Student: The surface this binder covers is a largely helical patch on DNA repair protein RAD51 homolog 3, from Curculionidae. The binder is a minibinder of 86 residues.

The target sequence is: MKQSIPSLDLPKSKMLKLRNMGYTNVNELNSTLLNSLEIELKKPPVTKTSLELLEEEILNGCILTFNTDLDQILKDEIMPRKIVELAGVPGSGKTQISFQLCITVQLPKALGGLEGEAIYISTNNNMAPHRIEEMSEKFIKQVKDVVPGLKLSADYILKHIYVIFCNNFTELKACIKYFANFLLDKKVKLIVIDSIATPLRELNQEDRTNSLQSLLSDLQSLSNLFNFAIIITNDFTTRIKGGQSYYTPSFGDSLFHRVNTRICLSKENSVHYAELVKSIMKPPTKVSFSVF

The starting design is: SLLPFDGEEEEIVRELIEIAKRTGIDSVEEFKALLRVLAINKKLSPDYDEDDKELVELYEKLIDFIDDHPSVKTVAELEELVNKLA

Predicted complex (target, then binder):
């Protein structure tokens, strides 16, 4: 059977190289030529029905927090190949929920995890290693009461959370590009960016929309290849409409349309609230919860 | 050799350049940003050892080398400079 070179789903630059050398069919290629051009032929693509794709999504599961109130709105939201935004003011629980998900992603699927590791990217030097340790120890105590045979230690949990510091947008973007190399020998099922807002605010306003779109596209492409869930945290900004001000998640519709789920966090009179504002699967809902 | 890298270090530098090209890191500013992220991630590793320290020092030396050649703007130009001075 004669297979055309364009059908190989290669990068454009490599397709152009082969075409410029005069090759048109796969049977003209040998391993020496492919190695010299750094081209690796992929196995034939697996064609899947819409039902098979849906069944795979269900089997991939989701990540839960083991907070009963939060999990009412988070069930089936935080899953591979999806972008979930946590928006809120400082102290509303963004970082604590993110740390908790970095812990729970490591659990077996039957217990609300994905049997995977986490990457936590800090963009504002707010990482507190002792806080993750405290949360890990509290979580183990909680889970041992429910699943007494579970063998999990705080040291194990901490070793399976990769913490990365990025001081600006250029570092964040380079880091995301580099993950195509880093993830090859890892079982990462969650990547957290806490926060997307800080590095974007450092950019010229005219560059923010394009830079945000480029970053989210790179994240989505990586997630499609490596099958991990994405959490981004965001802050609020003040907007004026009709002479009145109101708070809304930063970066407007350009961000809103790119995330699969938006959860807005708030704190009023020492009570934390989580509001599911955007979801394909669920109607808008608001719950109160206790921090971890 | 006019490079500030010995043979082992040069081999690592060339591998880093290849990773940058493969992952679409095209500018030296992006490449330096990657090196800073790799360096701090190594320093914060609980298993940080003397080999890791040498690698971090190489990342920092490579950043300094790039800064000493401000006319070099792209990773491709950096590779050409490394080849020329090798």
């Amino acid at each position: 059977m004669k297979q055309s070179i364009p059908s190989l789903d290669l990068p454009k630059s490599k397709m152009l190289k082969l075409r410029n050398m005069g090759y048109t069919n796969v049977n003209e290629l040998n391993s020496t030529l492919l190695n010299s051009l750094e081209i690796e032929l992929k196995k034939p693509p697996v064609t899947k029905t819409s039902l098979e794709l849906l069944e795979e999504e269900i089997l991939n599961g989701c990540i839960l927090t083991f907070n009963t109130d939060l999990d009412q709105i988070l069930k089936d939201e935080i899953m591979p190949r999806k972008i979930v935004e946590l928006a809120g003011v400082p102290g509303s629980g963004k970082t604590q929920i993110s740390f908790q998900l970095c812990i729970t992603v490591q659990l077996p699927k039957a217990l609300g995890g994905l049997e995977g590791e986490a990457i936590y990217i800090s963009t504002n030097n707010n990482m507190a290693p002792h806080r993750i340790e405290e949360m890990s120890e509290k979580f183990i105590k909680q889970v041992k009461d429910v699943v007494p045979g579970l063998k999990l230690s705080a040291d194990y949990i901490l070793k399976h959370i990769y913490v990365i510091f990025c001081n600006n947008f250029t570092e964040l973007k380079a880091c995301i590009k580099y993950f195509a190399n880093f993830l090859l020998d890892k079982k990462v099922k969650l990547i957290v960016i806490d926060s997307i807002a800080t590095p974007l605010r450092e950019l010229n306003q005219e560059d923010r929309t394009n830079s945000l779109q480029s970053l989210l596209s790179d994240l989505q492409s990586l997630s499609n290849l490596f099958n991990f869930a994405i959490i981004i945290t965001n802050d609020f900004t003040t907007r004026i409409k009709g002479g009145q001000s109101y708070y809304t998640p930063s970066f407007g519709d350009s961000l809103f349309h790119r995330v699969n789920t938006r959860i807005c966090l708030s704190k009023e009179n020492s009570v934390h609230y989580a509001e599911l504002v955007k979801s394909i699967m669920k109607p808008p809902t608001k719950v109160s919860f206790s921090v971890f | 050799s006019l490079l500030p890298f010995d043979g082992e270090e040069e081999e690592i530098v060339r591998e880093l350049i290849e990773i940058a090209k493969r992952t679409g890191i095209d500018s030296v500013e992006e490449f330096k940003a990657l090196l800073r992220v790799l360096a701090i991630n190594k320093k914060l590793s609980p298993d940080y050892d003397e080999d890791d320290k040498e690698l971090v020092e190489l990342y920092e030396k490579l950043i300094d080398f790039i800064d000493d050649h401000p006319s070099v703007k792209t990773v491709a130009e950096l590779e050409e400079l490394v080849n020329k001075l090798a």

How do they meet?

Tutor: The binder's Ile19, Leu34 and Leu38 gather around the target's Tyr178, while binder Glu30 forms a salt bridge with target Lys177. Every structure and outcome here is computed, and none is measured. We compare each mutant with the template, meaning the best binder so far.

Student: Are leucine in place of Thr23 and leucine in place of Val37 predicted to be tolerated together?

Tutor: No, predicted affinity falls sharply. In the template, Thr23 on helix 1 only grazes the target, and Val37 on helix 2 rests against target Glu171. The mutant has no reliable pose, and either mutation could be responsible.

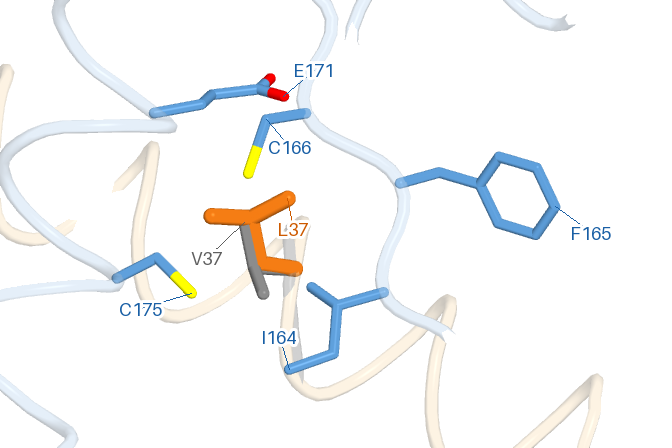
Leucine in place of Val37, overlaid on the template's pose near target Glu171 and Cys175, with the old side chain gray, the new one orange and target residues blue. Each close-up shows one of several predicted models, with close polar atoms joined by dashes; the discussion ignores those that don't recur across predictions.

Student: What happens to complex formation with phenylalanine in place of Glu9 and leucine in place of Val37?

Tutor: It is predicted to be strongly disfavoured. Binder Glu9, on helix 1, has no lasting target contact, and the mutant cannot be placed with confidence. The recurring leucine suggests limited room beside target Glu171, although that mutation never appears alone.

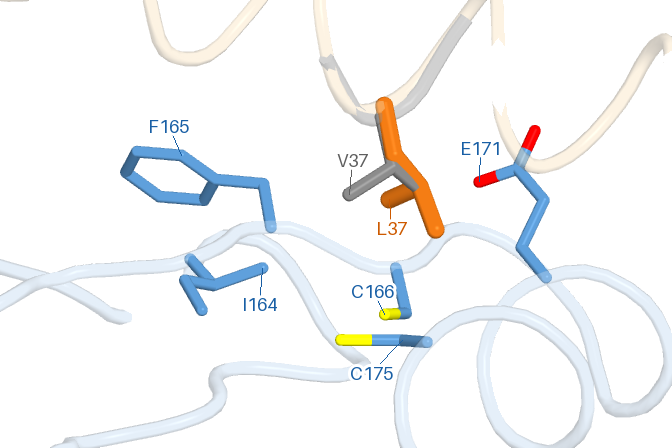
Leucine in place of Val37, overlaid on the template's pose near target Phe165, Glu171 and Cys175.

Student: Would phenylalanine in place of Glu9, with threonine in place of Ile19, tighten or loosen the modelled grip?

Tutor: Loosen it, by prediction. Ile19 on helix 1 lies against the target's Tyr178 and Asn181, and the mutant's pose is uncertain. Threonine offers less nonpolar surface, but the phenylalanine could equally be the cause.

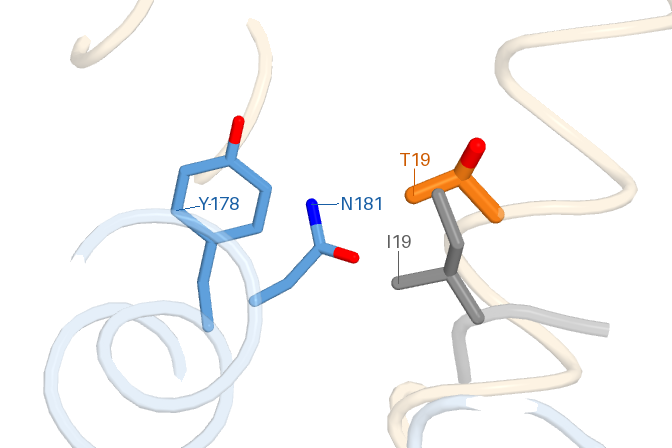
Threonine in place of Ile19, beside target Tyr178 and Asn181.

Student: Is tyrosine in place of Ile19 expected to be tolerated?

Tutor: No, much of the predicted affinity is lost. No dependable pose replaces isoleucine's fit against target Tyr178 and Asn181. The aromatic ring may be too large for that space.

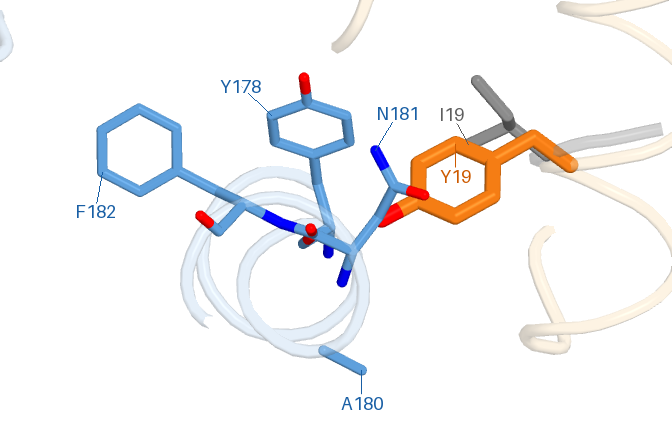
Tyrosine in place of Ile19, overlaid on the template's pose near target Tyr178, Asn181 and Phe182.

Student: How do glutamate in place of Ile25 and histidine in place of Glu30 affect complex formation?

Tutor: It is predicted to be heavily disfavoured, with no trustworthy pose. Both original residues hold target Lys177: Ile25 leans on it from a loop, and Glu30 pairs with its charge from helix 2. Losing the nonpolar cover, the salt bridge or both could explain this.

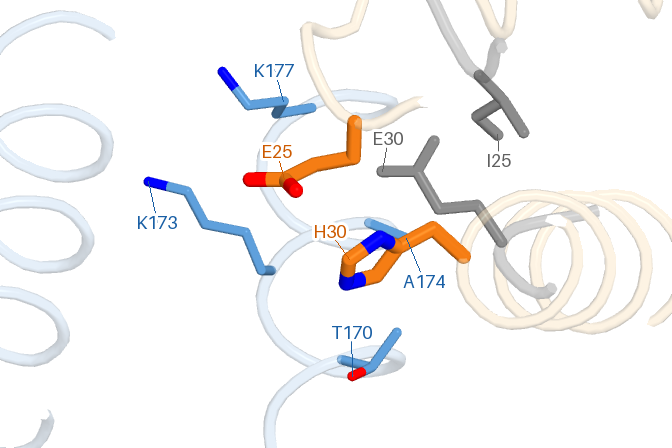
Glutamate in place of Ile25 and histidine in place of Glu30, near target Lys173, Ala174 and Lys177.

Student: Would tryptophan in place of Ile19 tighten or loosen the predicted hold?

Tutor: Loosen it greatly, in the model. The mutant has no clear placement, so its contacts are unknown. As with tyrosine, I suspect too much bulk where isoleucine meets target Tyr178 and Asn181.

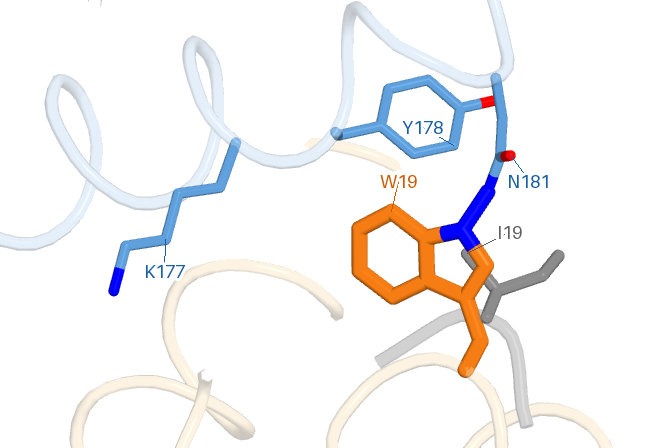
Tryptophan in place of Ile19, near target Lys177, Tyr178 and Asn181.

Student: Does the interface tolerate tyrosine in place of Ala33?

Tutor: No, computed affinity drops steeply. Ala33 on helix 2 tucks its methyl group against target Thr170 and Glu171. A large ring probably cannot fit there, which would account for the lack of a convincing pose.

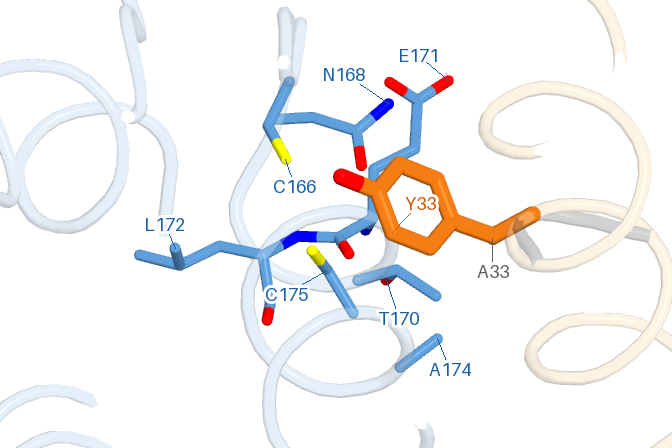
Tyrosine in place of Ala33, overlaid on the template's pose near target Thr170, Glu171 and Ala174.

Student: What is the forecast for complex formation with phenylalanine in place of Leu34?

Tutor: It is predicted to be strongly disfavoured. Leu34 on helix 2 presses against target Tyr178, and the mutant cannot be positioned reliably. Both side chains are hydrophobic, so size or shape is the likelier problem.

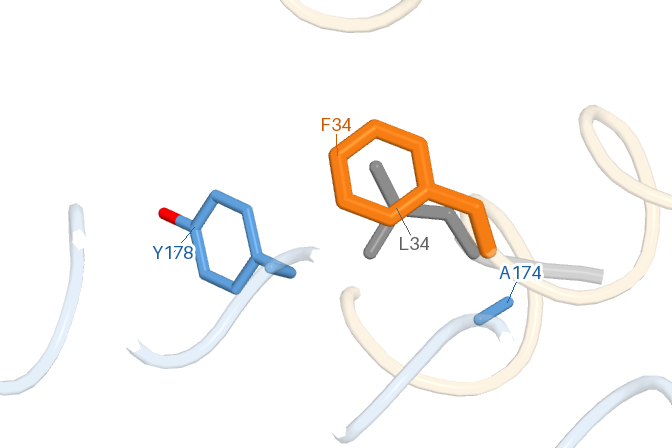
Phenylalanine in place of Leu34, beside target Ala174 and Tyr178.

Student: Would serine in place of Ile19 tighten or loosen the modelled grip?

Tutor: Neither, likely, as the prediction is about the same. Serine trades packing against target Tyr178 and Asn181 for a hydrogen bond to that asparagine, which may compensate. So polarity alone is a poor explanation for the earlier threonine mutant.

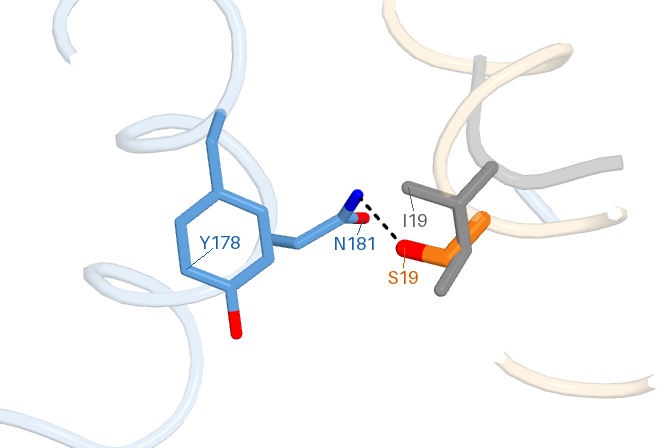
Serine in place of Ile19, beside target Tyr178 and Asn181.

Student: Is valine in place of Ile19 tolerated?

Tutor: Yes, with predicted affinity essentially unchanged. Valine is one carbon smaller and still reaches target Tyr178 and Asn181. This position seems to accept shrinking more readily than growth. The starting design remains the template.

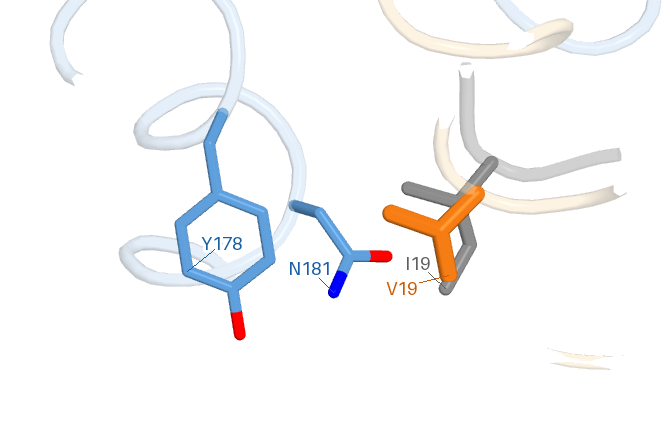
Valine in place of Ile19, beside target Tyr178 and Asn181.

Student: How does complex formation respond to isoleucine in place of Thr23?

Tutor: It is predicted to be disfavoured. Threonine just brushes target Lys177, Tyr178, Ala180 and Asn181, while the mutant's pose is unresolved. Isoleucine removes a hydroxyl and adds bulk, and either might suit this spot poorly.

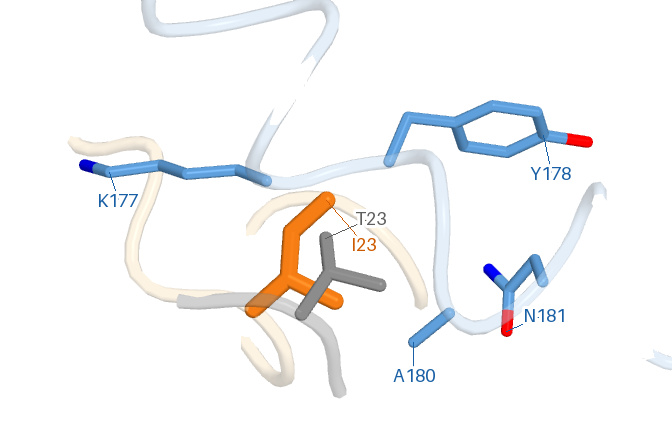
Isoleucine in place of Thr23, near target Lys177, Tyr178, Ala180 and Asn181.

Student: Would phenylalanine in place of Leu38 tighten or loosen the predicted grip?

Tutor: Tighten it greatly, by prediction, and this mutant becomes the template. Leu38 on helix 2 touches target Tyr178, whereas phenylalanine reaches target Leu8 as well. The pose shifts, and binder Leu34 gains contact with target Ala174. The ring plausibly fills a hydrophobic gap that leucine cannot span.

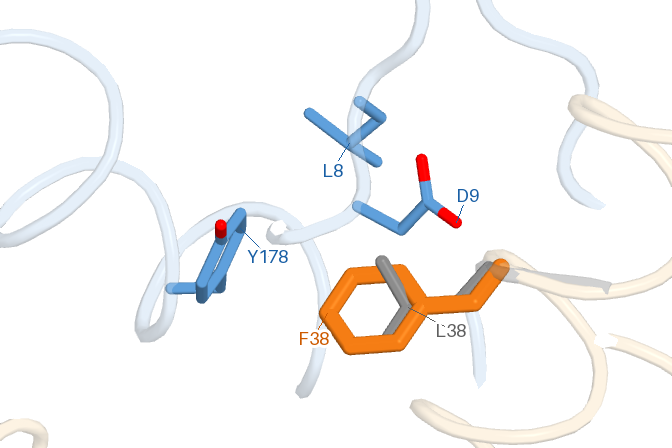
Phenylalanine in place of Leu38, near target Leu8, Asp9 and Tyr178, with the earlier binder overlaid on the mutant's pose.

Student: Are aspartate in place of Glu8 and glycine in place of Pro46 tolerated?

Tutor: Yes, expected affinity stays about level, and the template is kept. Neither acid at position 8 on helix 1 holds a steady target contact. In the loop, glycine loses proline's contact with target Ser4, and the pose moves, so that contact appears dispensable here.

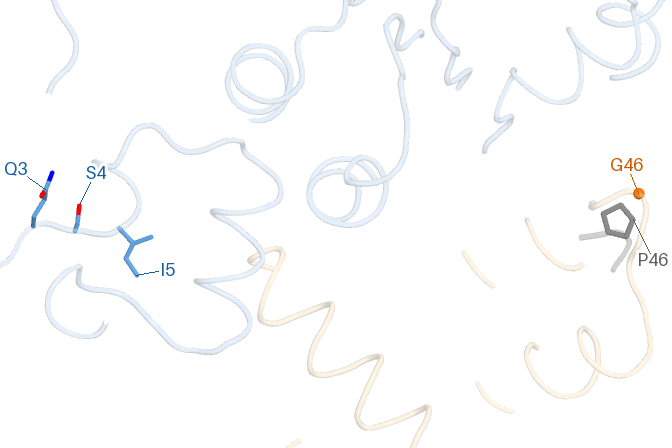
Glycine in place of Pro46, near target Gln3, Ser4 and Ile5.

Student: What does lysine in place of Leu44 do to complex formation?

Tutor: It is predicted to be strongly favoured, and Lys44 joins Phe38 in the template. Both leucine and lysine lie against target Phe165 from helix 2, lysine presumably using its long carbon chain. Elsewhere, binder Thr23 settles against target Asn181. These modest changes do not explain so large a gain.

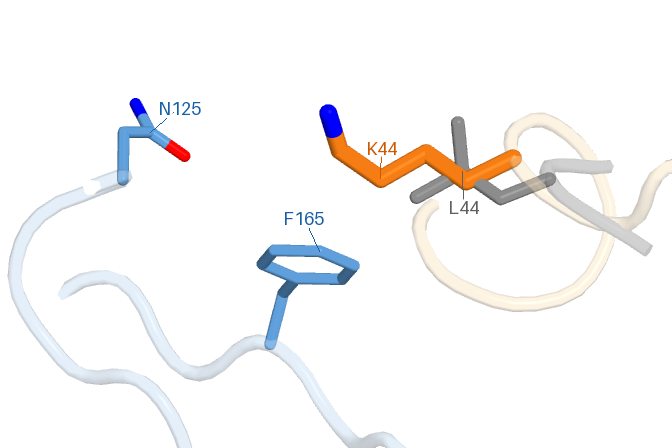
Lysine in place of Leu44, near target Asn125 and Phe165.

Student: Would alanine in place of Lys61 tighten or loosen the computed hold?

Tutor: Neither, the prediction suggests, so the template stands. Position 61 on helix 3 makes no persistent target contact with either side chain, which is probably why it matters little.

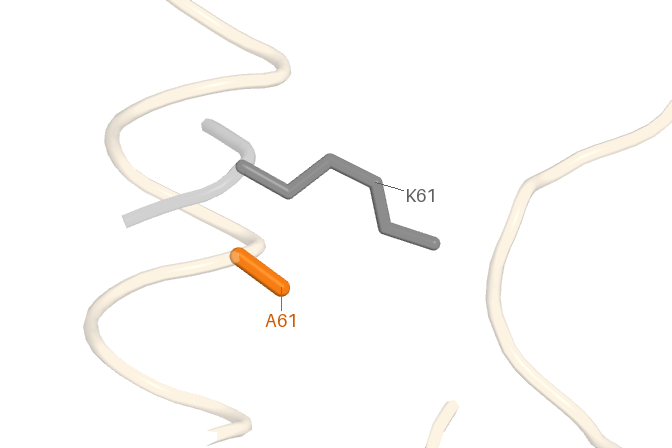
Alanine in place of Lys61, with no target residue near enough to draw.

Student: Are arginine in place of Ile40 and alanine in place of Lys42 tolerated?

Tutor: Yes, and predicted affinity even improves, so both helix 2 mutations enter the template. Isoleucine only skims target Phe165, Asn167 and Glu171. Arginine lies against the first two, hydrogen bonds to the phenylalanine's backbone and forms a salt bridge with the glutamate. Ala42 touches target Asp9, where lysine has no steady contact, and binder Glu8 gains a salt bridge with target Lys12. Arginine's reach and charge look well suited, but the credit belongs to the pair.

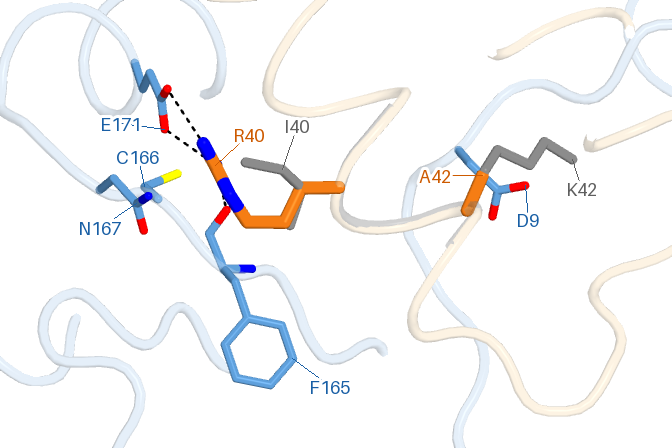
Arginine in place of Ile40 and alanine in place of Lys42, near target Asp9, Phe165, Asn167 and Glu171, with the earlier binder overlaid on the mutant's pose.

Student: How does glutamate in place of Thr23 affect complex formation?

Tutor: It is predicted to be disfavoured, so threonine stays. In this template it nestles against target Tyr178 and Asn181, whereas glutamate only grazes target Lys177, Ala180 and Asn181. Binder Ile25 also loses contact with target Ala174. Together with the isoleucine mutant, this suggests that larger side chains fit poorly here, charged or not.

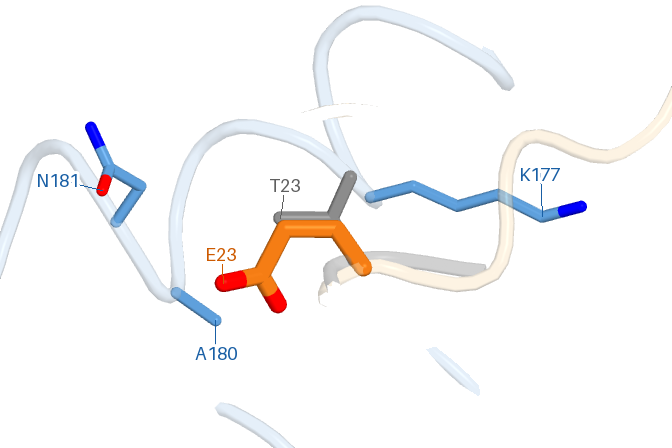
Glutamate in place of Thr23, near target Lys177, Ala180 and Asn181, with the earlier binder overlaid on the mutant's pose.

Student: Which design comes out best overall?

Tutor: The one carrying Phe38, Arg40, Ala42 and Lys44. It is predicted to bind far better than the starting design, with a confidently modelled interface.

Its sequence is: SLLPFDGEEEEIVRELIEIAKRTGIDSVEEFKALLRVFARNAKKSPDYDEDDKELVELYEKLIDFIDDHPSVKTVAELEELVNKLA

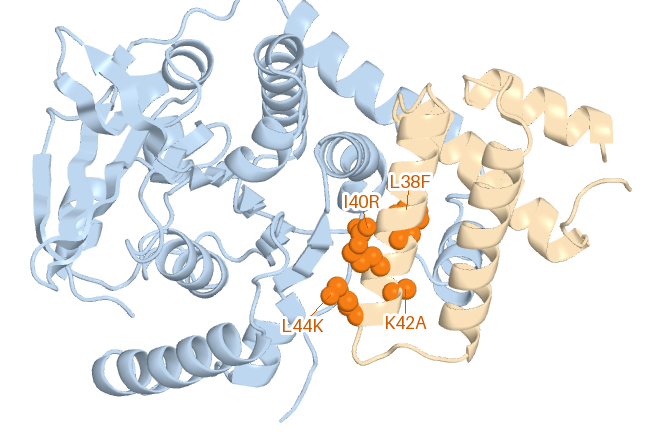
The whole final complex, with the target pale blue, the binder pale orange and side chains that differ from the start as orange spheres.

Student: What does this target want from a binder?

Tutor: The predictions favour a helix 2 with phenylalanine at 38, spanning target Leu8 and Tyr178, and lysine at 44, along target Phe165. They also favour arginine at 40, paired with target Glu171, together with alanine at 42. Around target Lys177, they support keeping the binder's nonpolar Ile25 and acidic Glu30.

Elsewhere on the binder they favour restraint in size: alanine at 33, leucine at 34, threonine at 23 and probably valine at 37, while position 19 accepts isoleucine, valine or serine. They argue against aromatic rings at 19, 33 and 34, and against larger side chains at 23.